The target is a cytochrome c domain-containing protein from Thalassospira: MSQHRSRMDIMKHCFALLGLCVLTSLATGSTALAQGQVDADPVAGISLPQTDVVRGKALFAARGCVVCHSVNNVGGNSGPSLDASNLDQSRNPFDFFARMWRGADQMLHLQSADLGYQIDFDGQDLADIYAFVQNAEAQEGFTEDDLTDRIREIIDNGPSVGRN

The starting design is a 73-residue minibinder: MARRRKPSPAAIEEEGKSLSRQLERYMDMLIAAATGEEEYSPEELAMIMQRYLNVIAALRRFIWREQERARRR

The predicted pose of the binder on its target:
């Protein structure tokens, strides 16, 4: 936004003065991100804010993501497995959450059926969960011991037993 | 669950439109950064991404509330 206006102002002054080749060089040279990155994938350079993989692992289990999304064969299969080794090489956080948003209606319906409640989270929760989901090394240690008693009970017995 | 004043249909529609506009704005900013159309500092880009995630979370809560309202009617 500000870069666009700066360019317009500089070009106006260059026409008025004629002798400012240095400004023309600066205007010409100002723009490129690394050329291959821009052409290859428009969102490949986007990164997450600070994340906490350990917190993400705990949230994945305790909030109930694992009831529908398995990791290391732990969890259910109402949604796709989220093993990092199975993720698309080009997957990035923007695309991951855009796909999650596109599937929100289905996920909300399946949460009612498989969990008996809706999972709540904020943006930092999502960032931490994604950090776990994309990290094969962190997932290596994910086992049934990471499940809370509540989540283990839902996986074993279904959601309706404790809902009032 | 505390009883509260039910929002009007117009207020519900405006809330959904406002959240959708916010989502589109942050998506456009992230795409513009990735294509080089805009240049943000790393700190600014991280903040934009955080706001994008917060809007996604808010939209899910909005849909959830609307499904609950429909179920009670």
């Amino acid at each position: 936004m500000s870069q666009h206006r700066s360019r317009m102002d500089i070009m106006k002054h260059c026409f008025a003065l004629l002798g400012l080749c240095v400004l023309t060089s600066l205007a010409t040279g100002s723009t490129a991100l690394a050329q291959g990155q821009v052409d290859a994938d428009p969102v490949a350079g986007i990164s997450l804010p600070q994340t906490d993989v350990v917190r993400g692992k705990a949230l994945f289990a305790a909030r109930g993501c694992v009831v529908c999304h398995s990791v290391n064969n732990v969890g259910g299969n109402s949604g796709p497995s989220l093993d990092a080794s199975n993720l698309d090489q080009s997957r990035n956080p923007f695309d991951f959450f855009a796909r999650m948003w596109r599937g929100a209606d289905q996920m909300l319906h399946l949460q009612s059926a498989d969990l008996g409640y809706q999972i709540d989270f904020d943006g930092q929760d999502l960032a931490d969960i994604y950090a776990f989901v994309q990290n094969a090394e962190a997932q290596e240690g994910f086992t049934e011991d990471d499940l809370t008693d509540r989540i283990r009970e839902i996986i074993d017995n279904g959601p309706s037993v404790g809902r009032n | 669950m505390a009883r509260r004043r039910k929002p009007s249909p117009a207020a519900i529609e405006e809330e959904g439109k406002s959240l959708s506009r916010q989502l589109e704005r942050y998506m456009d900013m992230l795409i513009a950064a990735a294509t080089g159309e805009e240049e943000y500092s790393p700190e600014e880009l991280a903040m934009i991404m955080q706001r994008y995630l917060n809007v996604i979370a808010a939209l899910r809560r909005f849909i959830w509330r609307e499904q609950e309202r429909a179920r009670r009617r």

Two binder helices lie across a largely nonpolar site. The first covers the target's I46, F94 and W101, while the second runs from its P49 past F97 and W101 to L108 and the loop around D120. Every structure and outcome here comes from computation, not measurement.

What happens with E38→W, in a binder loop with no steady target contact, and A46→L, where the second helix rests on the target's P49? The modelled interaction gets weaker. No reliable pose emerges, so contacts cannot tell us why, and the starting design stays.

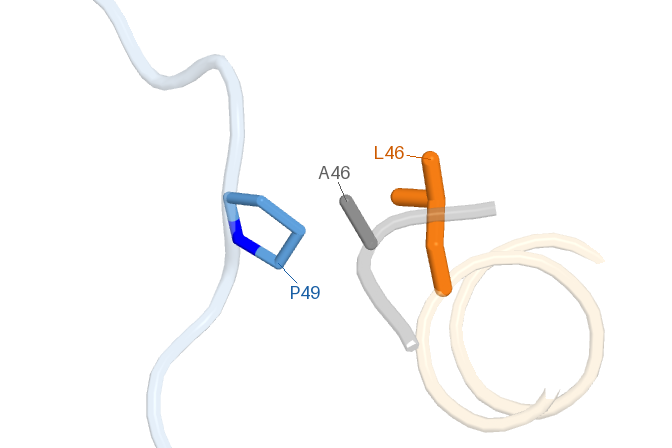
A46→L beside the target's P49, with the old side chain gray, the new one orange and target residues blue. Here and below, any dashes link polar atoms that lie close in one sampled model; the discussion ignores those that don't recur across predictions.

How do A34→I, Q50→L and R61→K fare? Binder A34 touches the target's P42, V43 and I46, Q50 lies on its P49, and R61 forms a salt bridge with its D120 and a hydrogen bond to its F121 backbone. The trio is predicted to be highly advantageous and becomes the best design so far. In a shifted pose, I34 meets the target's I46 and F94, L50 covers P49 and G123, and K61 keeps the salt bridge. Burying more nonpolar surface may help, though no single substitution can take the credit.

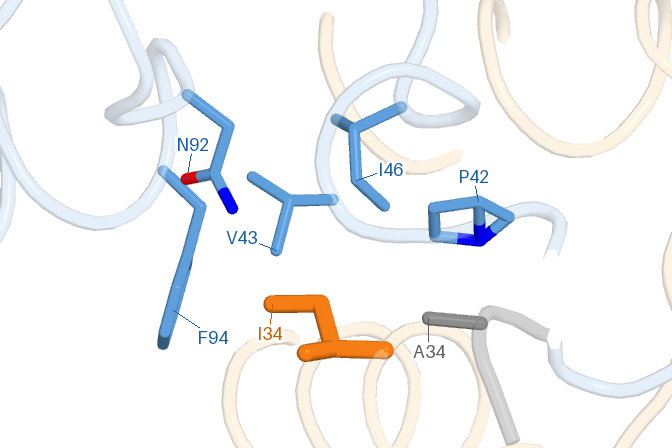
A34→I with the target's P42, V43, I46 and F94.

Suppose we make L50→R, over the target's P49 and G123, with Q67→A, which only grazes its L108? The modelled interaction gets much weaker. The pose shifts, R50 trades its packing for a hydrogen bond to the target's own Q50, and A67 has no steady partner. A charged group probably suits this patch less well than leucine.

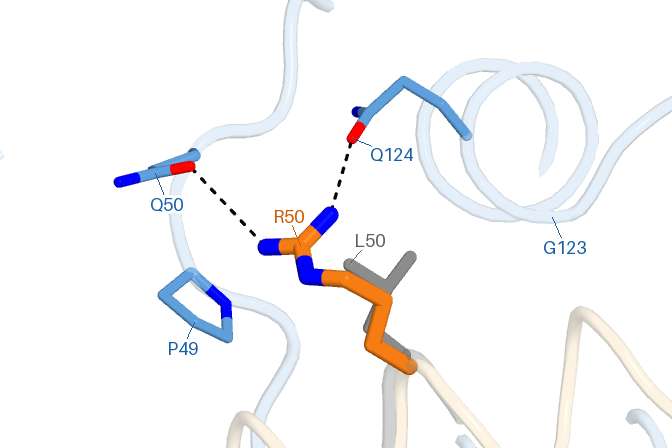
L50→R with the target's P49, Q50 and G123.

What about I34→F, against the target's I46 and F94, together with A46→Q, which brushes its S47, L48 and P49? The prediction is severely damaging. F34 touches the target's V43, I46 and N92 but not F94, and Q46 hydrogen-bonds to S47 and the L48 backbone. Meanwhile binder Y52 loses its hydrogen bond to the target's F94 backbone, so the added bulk may disturb the central fit.

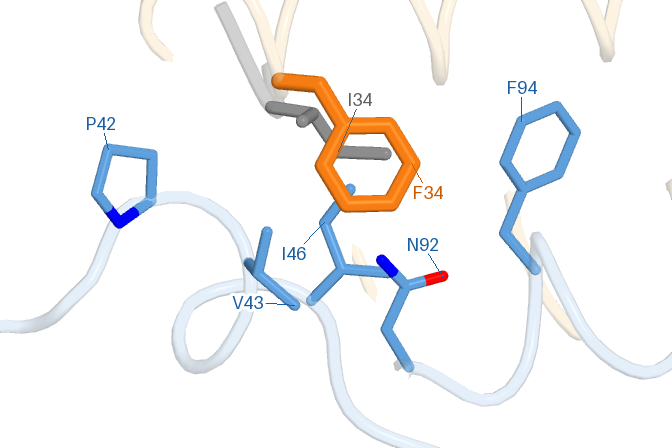
I34→F with the target's V43, I46, N92 and F94.

Where do L53→R and R60→A lead? Binder L53 sits among the target's F97, G123, L126 and A127, and R60 lies along its M100, W101 and F121. The modelled interaction weakens sharply, leaving no dependable pose. Either a charge in a nonpolar pocket or the loss of a long side chain could be responsible.

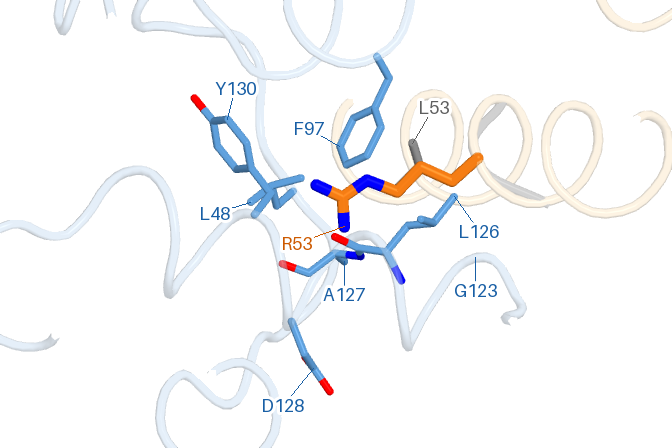
L53→R laid onto the earlier pose, with the target's F97, G123, L126 and A127.

What follows from L30→A, on the target's F94, A33→D, at the fringe of its I46, and R60→N, along its M100, W101 and F121? This set is predicted to be damaging. The binder shifts: A30 still touches the target's F94, D33 finds no steady contact, and N60 meets L108 and F121. Binder I31 and I34 both leave the target's F94, suggesting that the first helix sits less snugly.

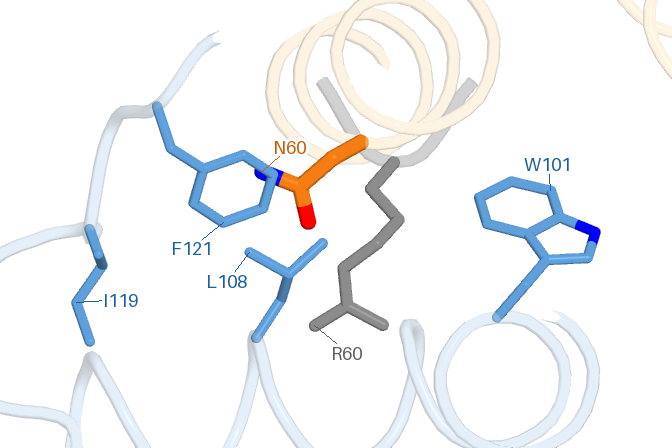
R60→N, with the old binder laid onto the new pose, near the target's W101, L108 and F121.

And if we try I63→L, against the target's W101 and L108, with Q67→M, just within reach of its L108? The modelled interaction gets stronger, and this is now the best design so far. L63 keeps both partners, M67 settles on the target's L108 and H109, and binder I56 gains contact with W101. A flexible, nonpolar methionine plausibly extends the buried surface, although the leucine may contribute too.

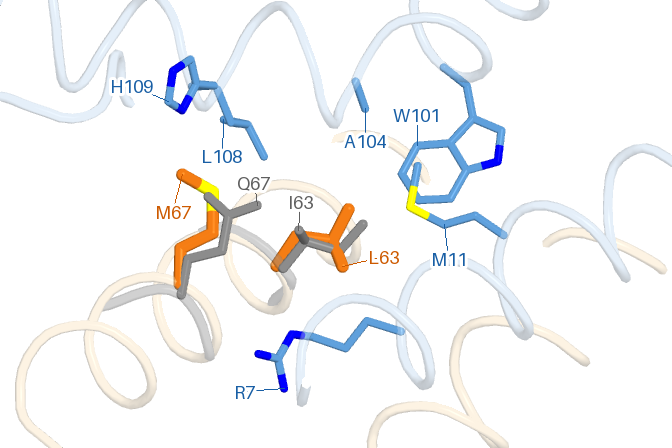
I63→L and Q67→M, with the old binder laid onto the new pose, near the target's W101, L108 and H109.

What comes of G16→V, L45→V and L63→I? Binder G16 has no steady target contact, L45 skims the target's G45, I46 and S47, and L63 lies on its W101 and L108. Together they are predicted to be very damaging. Neither valine holds a contact and I63 keeps its partners, but the pose moves and binder W64 loses the target's L108, S112 and Y117. All three new residues branch close to the backbone, which helices tend to disfavor, and that may contribute.

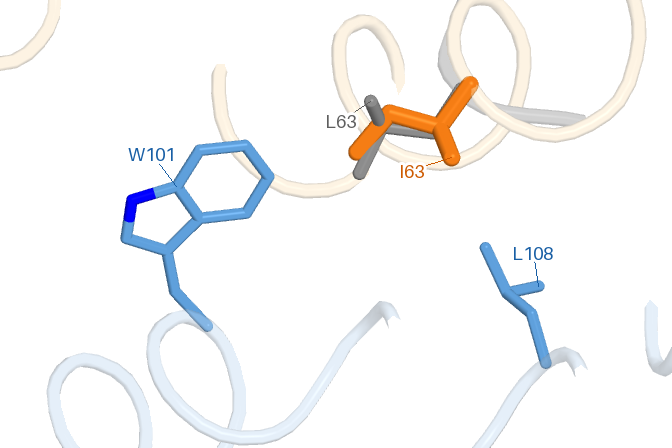
L63→I, with the old binder laid onto the new pose, beside the target's W101 and L108.

How does the design respond to A46→G, at the edge of the target's S47, L48 and P49, and R60→F, along its M100, W101, A104 and F121? The modelled interaction is far weaker, and no pose can be trusted. Glycine may loosen the helix, or a rigid ring may fit poorly where arginine can bend.

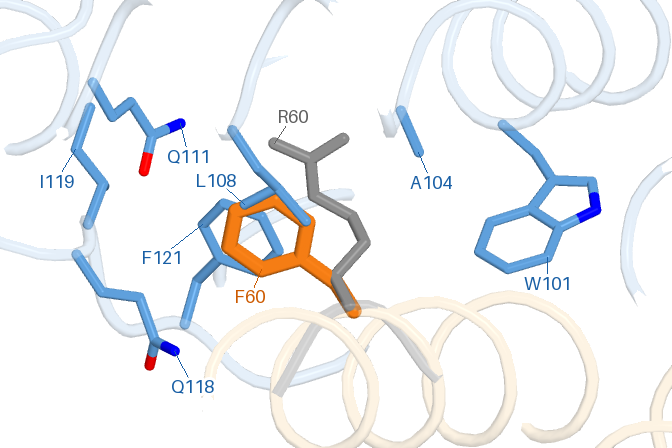
R60→F laid onto the earlier pose, with the target's W101, A104 and F121.

What of M27→L, on the target's F94, paired with R60→M, at that same stretch around its W101? The pair is predicted to do heavy damage. In the shifted pose neither new residue keeps a steady contact, binder I31 leaves the target's F94, and Y52 loses both its F94 backbone bond and its contact with F97. Methionine is long and flexible, so arginine's charged tip may matter, but the change at 27 could also be the cause.

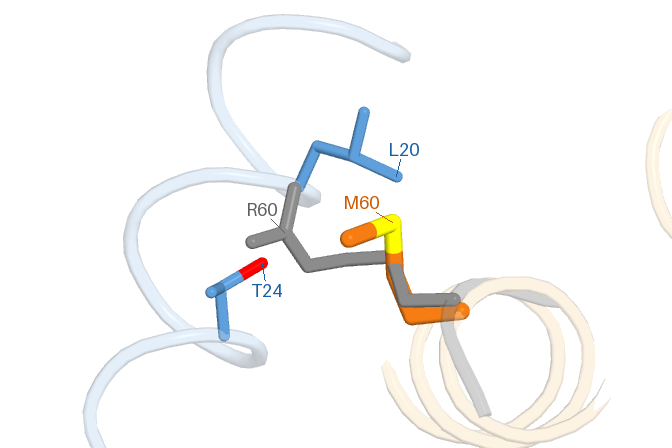
R60→M, with the old binder laid onto the new pose, near the target's L20 and T24.

Now take L30→Y, on the target's F94, and L59→M, on its W101: which way does it go? The modelled interaction gets weaker. Y30 keeps the target's F94, adds I46 and hydrogen-bonds to N92, while M59 stays on W101. Yet the pose shifts, taking binder I31 and I34 off F94 and I56 off W101. The tyrosine may gain its contacts at its neighbors' expense.

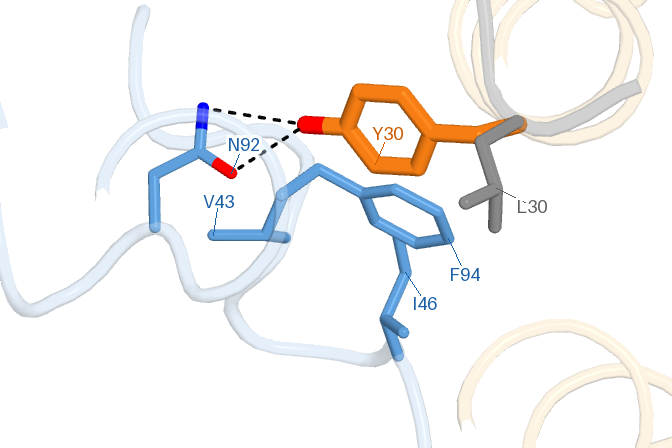
L30→Y with the target's I46, N92 and F94.

What should we expect from S20→L, which has no steady target partner, and R60→I, along the target's M100, W101, A104 and F121? A large loss in predicted binding follows, with no credible pose to inspect. Isoleucine lacks arginine's reach and charge, a likely explanation, though the leucine cannot be cleared.

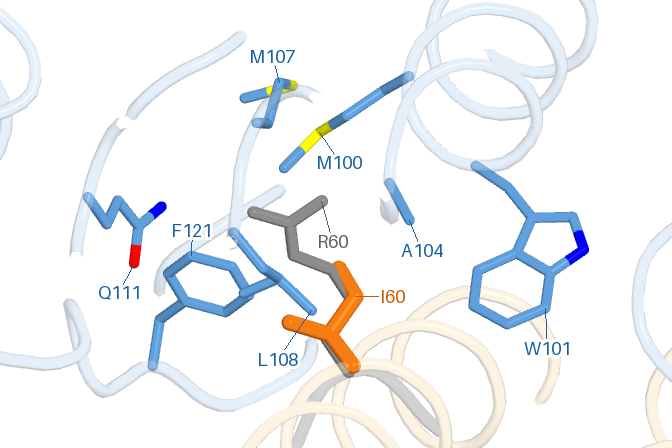
R60→I laid onto the earlier pose, with the target's M100, W101, A104 and F121.

How about M27→I, on the target's F94, with W64→T, where the ring spans its L108, Q111, S112, Y117 and Q118? The modelled interaction becomes much weaker. The pose shifts and I27 still touches the target's F94, but T64 retains only Q118, and binder I56 slips off W101. Threonine is probably too small to cover so broad a surface.

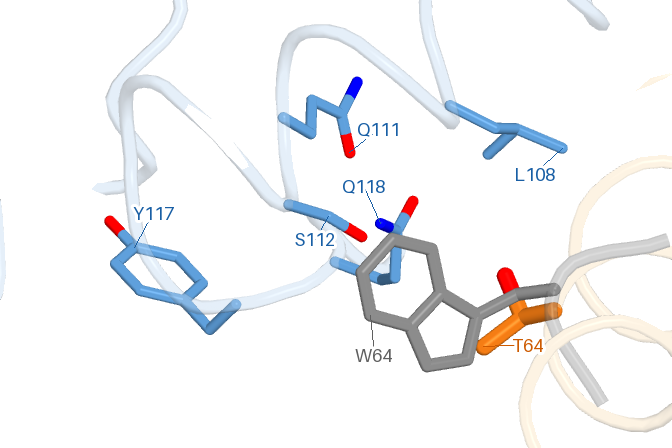
W64→T with the target's L108, Q111, S112, Y117 and Q118.

What do I34→Q, against the target's I46 and F94, and L45→A, barely reaching its G45, I46 and S47, bring? They are predicted to be advantageous and give a new best design so far. The pose adjusts, with Q34 resting on the target's T28 and hydrogen-bonding to N92, while A45 remains marginal. Binder A33 and A46 now meet the target's G45 and S47, respectively. Glutamine may suit this partly polar rim, and alanine may let the target's loop come closer.

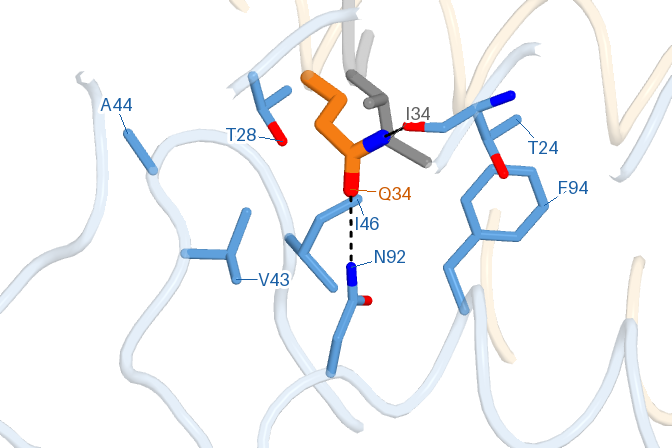
I34→Q with the target's T28, I46, N92 and F94.

What do A46→G and R60→F do in this setting? Binder A46 now rests on the target's S47, and R60 lies on its M100 and W101, with a backbone hydrogen bond to its Q118. The pair is again predicted to be severely damaging. With no reliable pose, the two effects remain entangled.

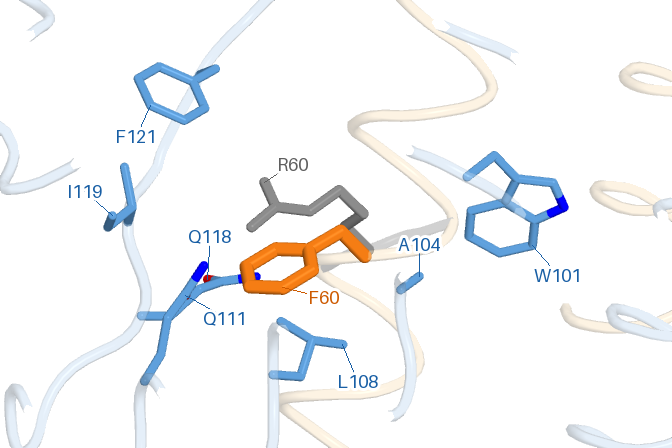
R60→F laid onto the earlier pose, with the target's W101, Q118 and F121.

And when R60→F, with those same starting contacts, comes with R25→K, which has no steady target partner? The modelled interaction gets far weaker, and no dependable pose forms. Because R25→K is a mild change away from the interface, suspicion falls mainly on position 60, although it is never changed alone.

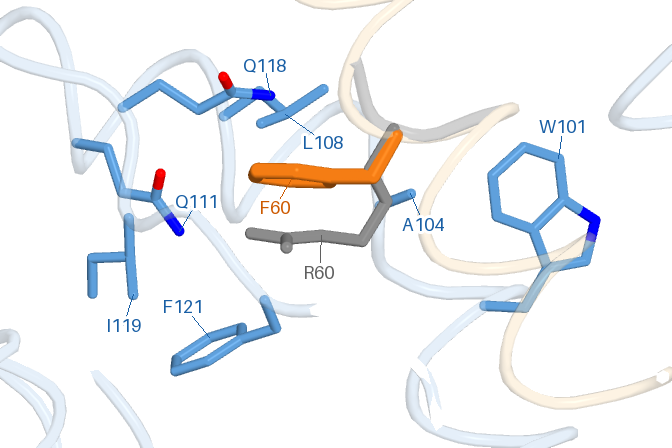
R60→F laid onto the earlier pose, with the target's W101, L108, Q118 and F121.

The best design overall carries A34→Q, L45→A, Q50→L, R61→K, I63→L and Q67→M. Its interface is confidently modelled, and it is predicted to bind far better than the starting design: MARRRKPSPAAIEEEGKSLSRQLERYMDMLIAAQTGEEEYSPEEAAMIMLRYLNVIAALRKFLWREMERARRR

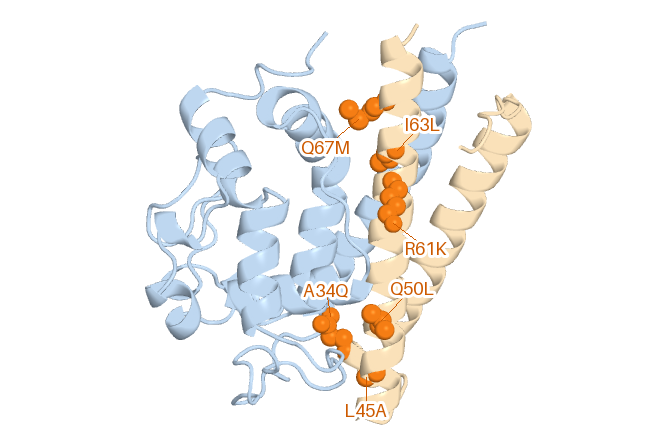
The whole final complex, with the target pale blue, the binder pale orange and the side chains that differ from the start as orange spheres.

What does this target want from a binder? The predictions favor nonpolar cover for its aromatic residues: binder M27, L30 and I31 on F94, L53 and I56 on F97, and L59 and L63 on W101. Binder Y52 adds hydrogen bonds to the target's F94 and A98 backbone. Along the second helix, they favor leucine at 50 over the target's P49, a broad tryptophan at 64, methionine at 67 near its L108 and H109, and a positive charge at 61 facing its D120. Arginine is favored at 60, since every trial replacing it fares worse. At the rim, they favor glutamine at 34 beside the target's N92, and alanine at 45 and 46.

Substitutions always come in groups, so the cautions are inferences. The predictions discourage arginine at 50 or 53, aromatic rings at 30 or 34, a small residue at 64, and new hydrogen bonds gained at the cost of the fit around the target's F94 and W101.